# Designing a minibinder against a Paenibacillus XRE-family regulator

The target is a Paenibacillus transcriptional regulator with an XRE-family helix-turn-helix domain.

Target sequence, possibly a single domain of the protein: MNSSSCYREIGDLIRINREKLGLTQEALSLMIQLSRPTITNIEAGRQPVRIHYLYRIADALKISIHDLMP

Starting minibinder: MSKEEKEKALAEIAKKLFKLGIDPEELEKYIKEGKIPEIKNLEHLEDFAMILFMLSRQAKDPEVRAKAKEYLRKALEIIGNQ

The predicted pose of the binder on its target:
């Protein structure tokens, strides 16, 4: 079982959905009150993300958490 | 990931399972049989939900993958209602 690959998958889904809205990483970071480097690391799967932050990210992207954890 | 990185990731997962009272060597059996402990601590439930997500993506047994996905959706609903 490989947690790194799962965080990369979640990060890819965040990036894809952010790009669909035309949002920069900086814009998303401001919406959810995290630093831009943190968003960059989360999207790359270099940093684990707590599920309550995934709910905040999903809300900012106007999607369901199930779109980030299918 | 290198072999060492994979081993470190597995050890961290095992530590989280031990904190939850789950035997990591029997995890897939517990999932398949529906013997999931009730987890009252929200942080621990978030940790378990991530483990369920990993199983739903990576377990070799398709029944375990399906059960893990079912339990993940239930865990996420509980977390989202907090």
């Amino acid at each position: 079982m490989n947690s790194s690959s799962c965080y990369r998958e979640i990060g890819d889904l965040i990036r894809i959905n952010r790009e669909k809205l035309g949002l920069t990483q900086e814009a998303l970071s401001l919406m959810i009150q995290l630093s831009r480097p943190t968003i960059t690391n989360i999207e790359a799967g270099r940093q684990p993300v707590r599920i309550h932050y995934l709910y905040r990210i999903a809300d900012a992207l106007k999607i369901s958490i199930h779109d980030l954890m299918p | 990931m290198s072999k060492e990185e994979k081993e470190k990731a597995l050890a961290e997962i095992a530590k989280k399972l031990f904190k939850l009272g789950i035997d990591p060597e029997e995890l897939e059996k517990y999932i398949k049989e529906g013997k999931i402990p009730e987890i009252k601590n929200l942080e621990h439930l978030e940790d378990f939900a991530m483990i369920l997500f990993m199983l739903s993506r990576q377990a070799k047994d398709p029944e375990v993958r399906a059960k893990a996905k079912e339990y993940l959706r239930k865990a996420l609903e509980i977390i989202g209602n907090q």

Every structure and binding effect described here is computed rather than measured.

## Helices 3 and 4 against the target

What happens when E46Y and D47N replace neighboring acids on the binder's helix 3? The pair is predicted to be severely damaging. Glu46 and Asp47 start out in salt bridges with target Arg50, and Glu46 also hydrogen bonds to target His52. The variant has no reliable placement, plausibly because neither tyrosine nor asparagine can balance the arginine's charge. The starting design remains the current lead.

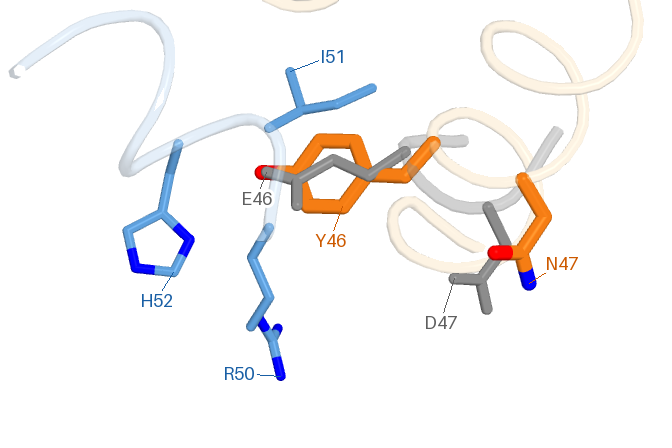
E46Y and D47N beside target Arg50, Ile51 and His52, with old side chains in gray, new ones in orange and target residues in blue. These views use one predicted model apiece and draw its polar contacts as dashes; only those that persist from model to model count as bonds in the text.

What about E46D, which keeps the charge on a shorter side chain? Predicted affinity is lower. Asp46 still pairs with target Arg50 and hydrogen bonds to the backbone of target Ile51, but it lacks the bond to target His52, and binder Glu43 and Asp47 let go of Arg50. Reach seems to matter as well as charge.

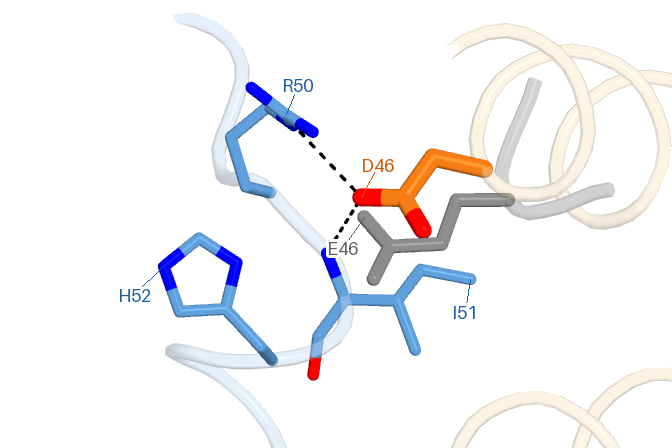
E46D beside target Arg50, Ile51 and His52.

How do K69F and L72I fare on helix 4? They come out far behind in the prediction. Lys69 and Leu72 only graze the target, whereas Phe69 rests against target His66 and Met69, and Ile72 meets target Tyr55. However, the binder shifts, and its Glu43 and Asp47 lose their hold on target Arg50. The new packing may come at the expense of the wider fit.

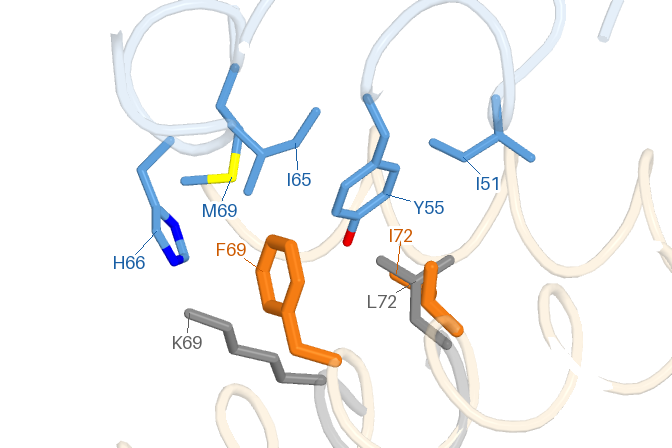
K69F and L72I with target Ile51, Tyr55, Ile65, His66 and Met69, the old binder superimposed on the new placement.

Does I51L, a swap between isomers on helix 3, make a difference? It is predicted to be tolerated, with essentially no change, and is not kept. The binder's Ile51 just brushes target Met1, and leucine makes no lasting contact, so there is probably little to lose locally. Hydrogen bonds to target Arg50 and His52 also drop out, at no evident cost.

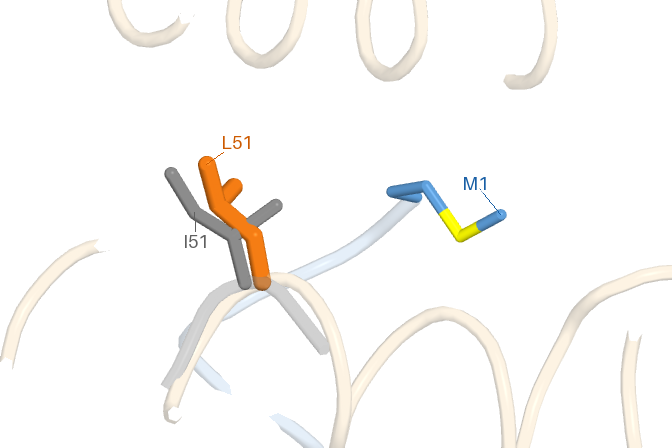
The binder's I51L near target Met1.

## The hydrophobic center

What do M50Y and F53M do in the middle of helix 3? This round is computed to be strongly unfavorable. Met50 lies against target Tyr7, Ile10 and Met69, and Phe53 against target Cys6, Ile10, Met69 and Pro70. With both replaced, no dependable complex emerges. Tyrosine may be too bulky and polar for this greasy patch, or methionine a poor stand-in for a flat ring.

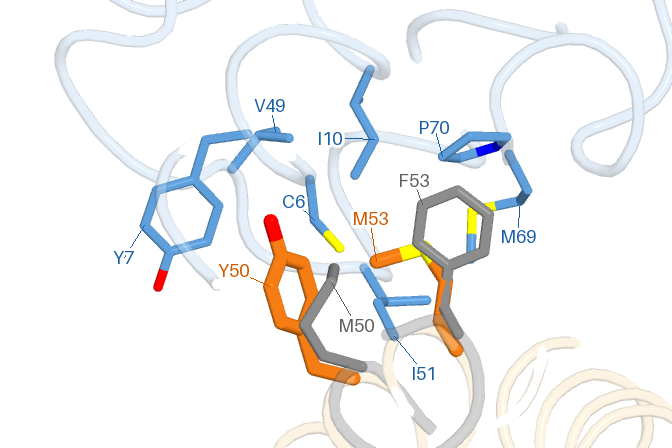
M50Y and F53M among target Cys6, Tyr7, Ile10, Val49, Ile51, Met69 and Pro70.

And L27F on helix 2, combined with M54Y on helix 3? The variant comes out behind in the prediction. Met54 spans target Met1, Ser3 and Cys6, but Tyr54 keeps only Cys6. Phe27 loses leucine's faint touch on target Met1, and binder Leu55 and Gln58 part from that residue too. Flexible methionine may follow the target's N-terminus better than a rigid ring, though neither substitution is tested alone.

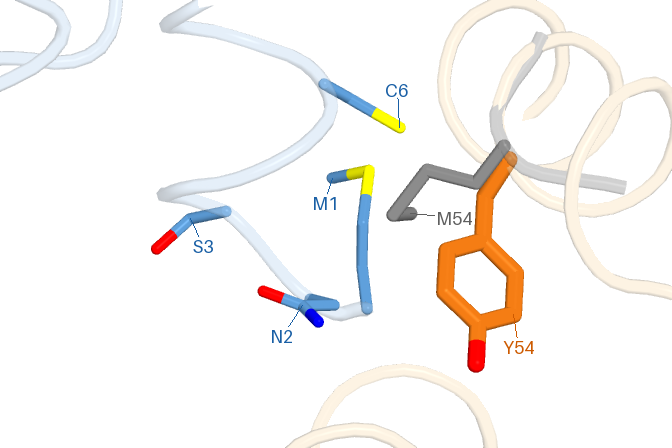
M54Y with target Met1, Asn2, Ser3 and Cys6.

## Helix 4 and the edges of the interface

What follows from I51V on helix 3 with G80Y near the end of helix 4? Predicted affinity is much lower. Binder Ile51 and Gly80 make only glancing contact with target Met1 and Tyr55, respectively, yet the variant cannot be placed with confidence. Such light contacts do not explain so large a loss.

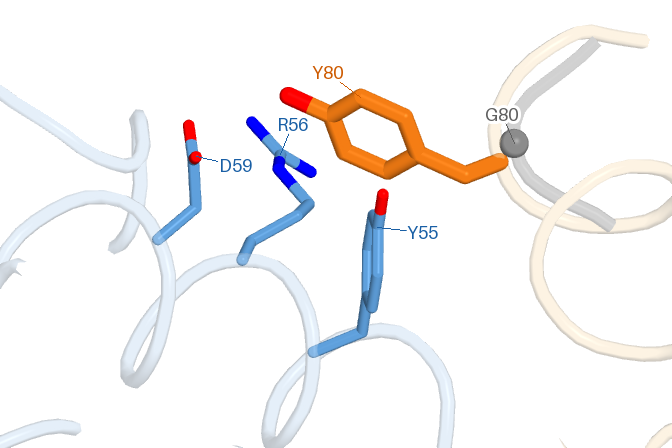
G80Y with target Tyr55, Arg56 and Asp59, the old binder superimposed on the new placement.

How does helix 4 take R73L and I79M? Together they are predicted to be very damaging. In the current lead, Arg73 leans on target His66, while Ile79 sits against target Ile51 and Tyr55. The new binding arrangement is uncertain, so the cause could be the loss of arginine's long polar side chain, isoleucine's branched shape, or both.

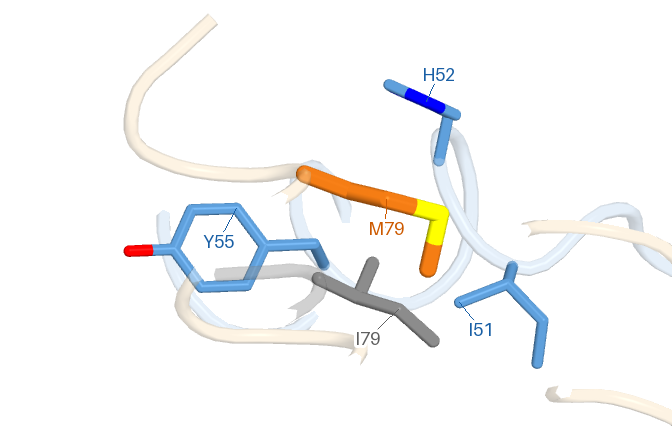
I79M beside target Ile51, His52 and Tyr55.

What if the same positions receive R73E and I79Y? The result is computed to be unfavorable. Glu73 still touches target His66, and Tyr79 adds target His52 to isoleucine's partners. Meanwhile binder Glu46 loses its hydrogen bond to His52, and binder Glu43 and Asp47 release target Arg50. The extra packing apparently fails to repay the disturbance to this polar network.

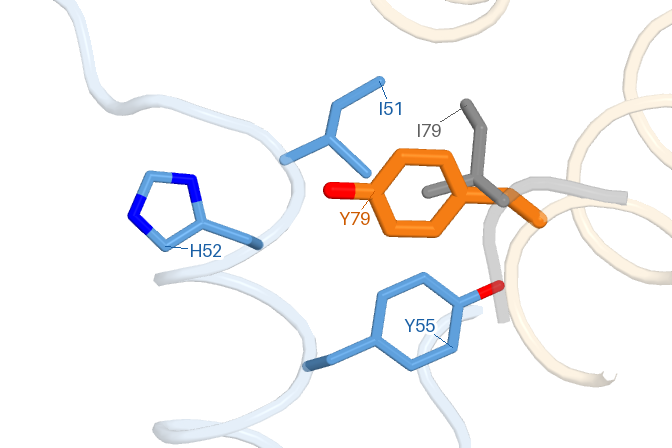
I79Y beside target Ile51, His52 and Tyr55.

What is the effect of exchanging arginines on helices 3 and 4 through R57N and R73H? The pair comes out behind in the prediction. His73 preserves the contact with target His66. Arg57, however, forms a salt bridge with target Glu9 and a hydrogen bond to the backbone of target Pro70, while Asn57 scarcely reaches Glu9. That loss may contribute, as may the disappearance of hydrogen bonds to target Arg50 and His52.

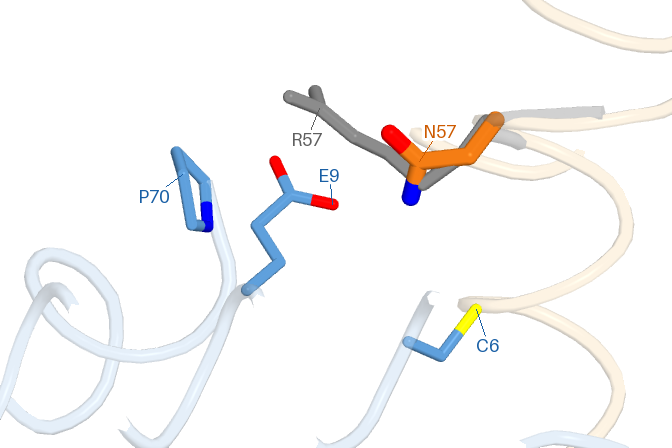
R57N with target Cys6, Glu9 and Pro70.

## The outlying loops and the face of helix 3

Do the loop substitutions D23E and K60E matter? They are computed to be favorable, and both are carried forward in the current lead. Neither position holds a steady contact with the target before or after, so contacts do not explain the gain. A more negative binder, or altered loop preferences, could play a part.

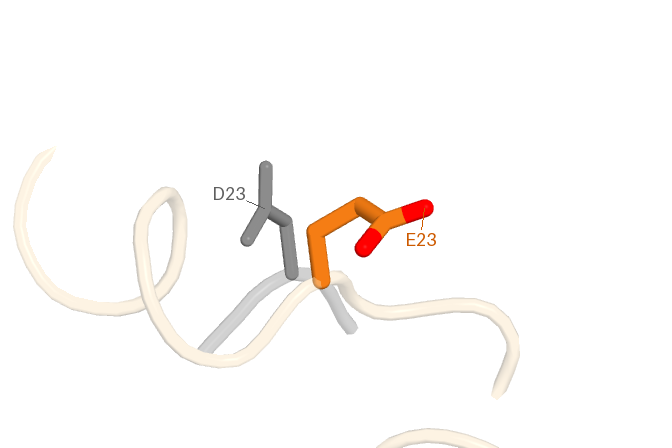
D23E on the binder, with no target residue close enough to be drawn.

How does this lead respond to A49R on helix 3 plus L72F on helix 4? Its predicted affinity is far lower. Ala49 and Leu72 lightly touch target Ile51 and Met69, respectively, and the variant finds no convincing way to sit on the target. Both replacements add bulk beside hydrophobic residues, and arginine adds charge, but this round cannot separate their effects.

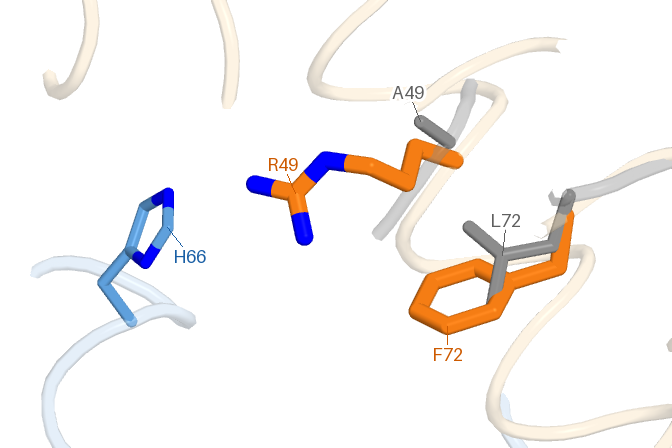
A49R and L72F with target His66, the old binder superimposed on the new placement.

What about L27V on helix 2 together with F53M on helix 3? The combination is predicted to be highly damaging. Leu27 merely skims target Met1, whereas Phe53 nestles among target Cys6, Ile10 and Met69. As in the earlier round containing F53M, no reliable complex results. This suggests that the ring is an anchor, although a second substitution accompanies it each time.

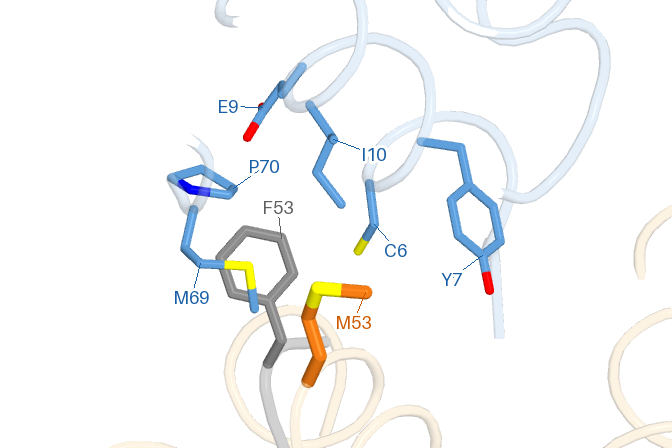
F53M among target Cys6, Tyr7, Glu9, Ile10, Met69 and Pro70.

What does I51V do on its own? It comes out behind in the prediction. Isoleucine and valine at this helix 3 position both make marginal contact with target Met1, so the interface offers no clear explanation. Since the same-sized leucine is tolerated, the smaller valine may leave the binder's own packing less complete.

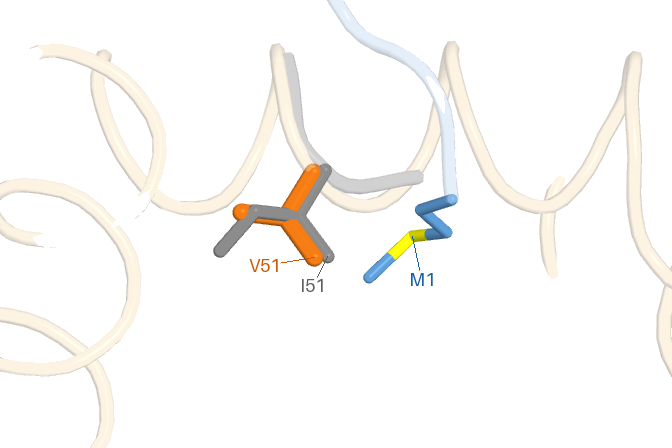
The binder's I51V near target Met1.

How does E46D behave with the loop substitutions in place? Here it is computed to be strongly unfavorable. Asp46 retains the salt bridge to target Arg50 and bonds to the backbone of target Ile51, but gives up glutamate's packing and hydrogen bond with target His52. Binder Glu43 again loses target Arg50. Both backgrounds suggest that glutamate's extra methylene lets it serve Arg50 and His52 at once.

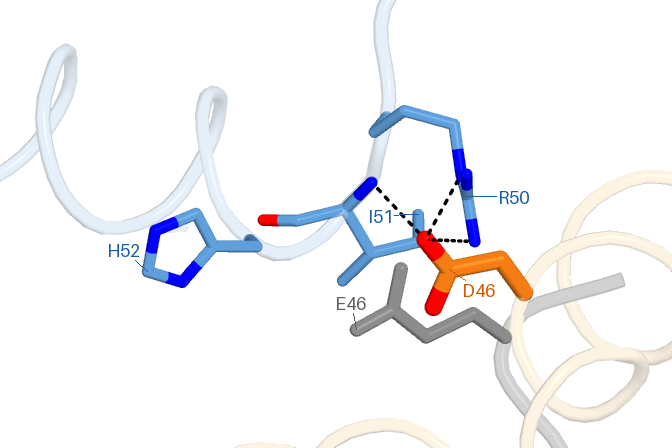
E46D with target Arg50, Ile51 and His52.

And R57N by itself, further along helix 3? Predicted affinity is much lower. In the current lead, Arg57 lies along target Cys6, pairs with target Glu9 and bonds to the backbone of target Pro70. With asparagine, the binder's position becomes uncertain. This round isolates the substitution, and the likely lesson is that a short, neutral amide cannot replace arginine's reach and charge.

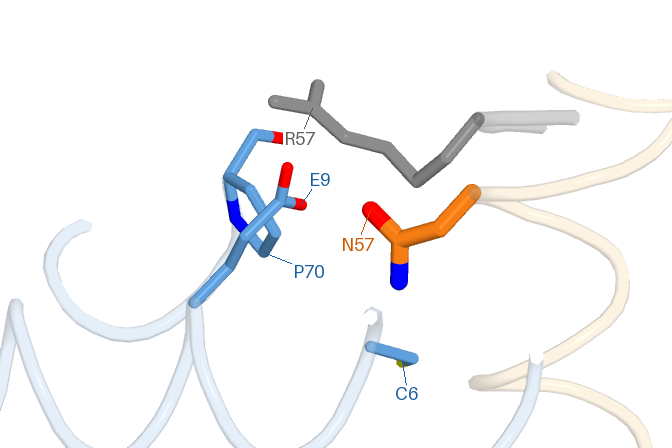
R57N beside target Cys6, Glu9 and Pro70.

## Helix 4 beside target Met69 and Tyr55

What happens with L72F alone? It is predicted to be advantageous and joins the current lead. Where leucine only grazes target Met69, the larger ring packs against it, a common pairing of aromatic and sulfur-containing side chains. Binder Glu46 also gains hydrogen bonds to the backbone of target Ile51 and His52, while packing around target Met1 rearranges and binder Phe53 leaves target Pro70. The earlier loss with A49R and L72F therefore points to Arg49, alone or in combination with the ring.

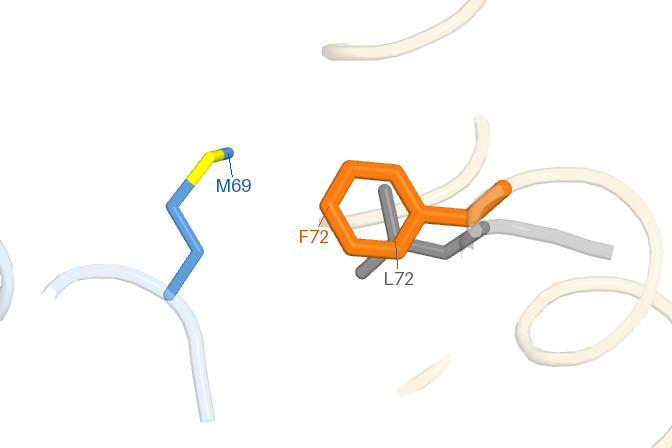
L72F beside target Met69.

How do K19E on helix 1 and G80K on helix 4 fare? They come out behind in the prediction and are dropped. Position 19 has no stable target contact with either residue. Lys80 presses on target Tyr55, which glycine hardly touches, but binder Ile79 loses its own contact with that ring. Lysine may be displacing a better hydrophobic partner, though K19E could share the blame.

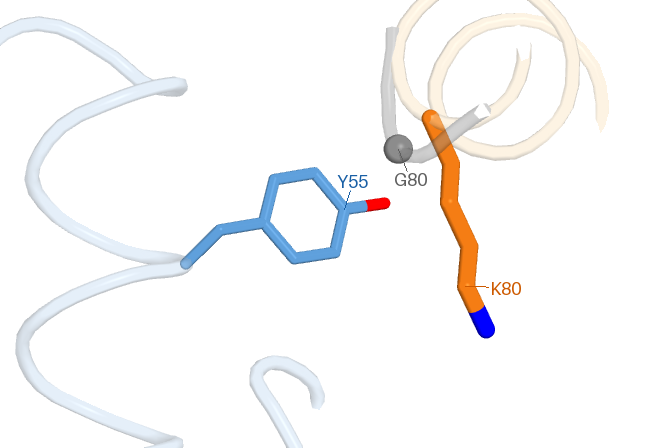
G80K beside target Tyr55.

## The whole interface

The best design carries D23E, K60E and L72F, and comes out far ahead of the start in the prediction, with a confidently modelled interface.

Its sequence: MSKEEKEKALAEIAKKLFKLGIEPEELEKYIKEGKIPEIKNLEHLEDFAMILFMLSRQAEDPEVRAKAKEYFRKALEIIGNQ

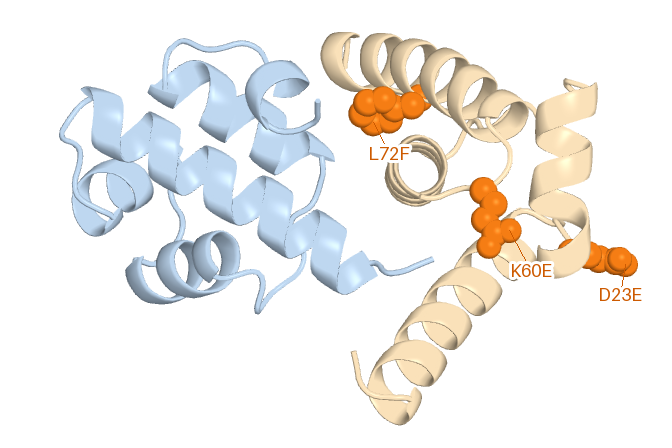
The final complex, with the target in pale blue, the binder in pale orange and side chains that differ from the start as orange spheres.

The predictions favor a hydrophobic center on the binder. Flexible Met50 and aromatic Phe53 cover the patch around target Ile10 and Met69, and a second ring at position 72 extends the packing on Met69. Aliphatic Leu76 and Ile79 meet target Ile51 and Tyr55, while Met54 fits against target Ser3 and Cys6.

Around that center, they favor complementary charges with enough reach: glutamate at binder position 46 for target Arg50 and His52, supported by Asp47, and arginine at 57 for target Glu9 and the Pro70 backbone. The loop glutamates at 23 and 60 are favored as a pair, for reasons the contacts leave open.

The clearest things to avoid are shorter side chains at binder positions 46, 51 and 57, each unfavorable by itself. Paired substitutions add more tentative warnings against methionine at 53, arginine at 49, tyrosine at 50 or 54, replacing Ile79, and large residues at 80. Added contacts do not guarantee higher predicted affinity, especially when the network around target Arg50 gives way.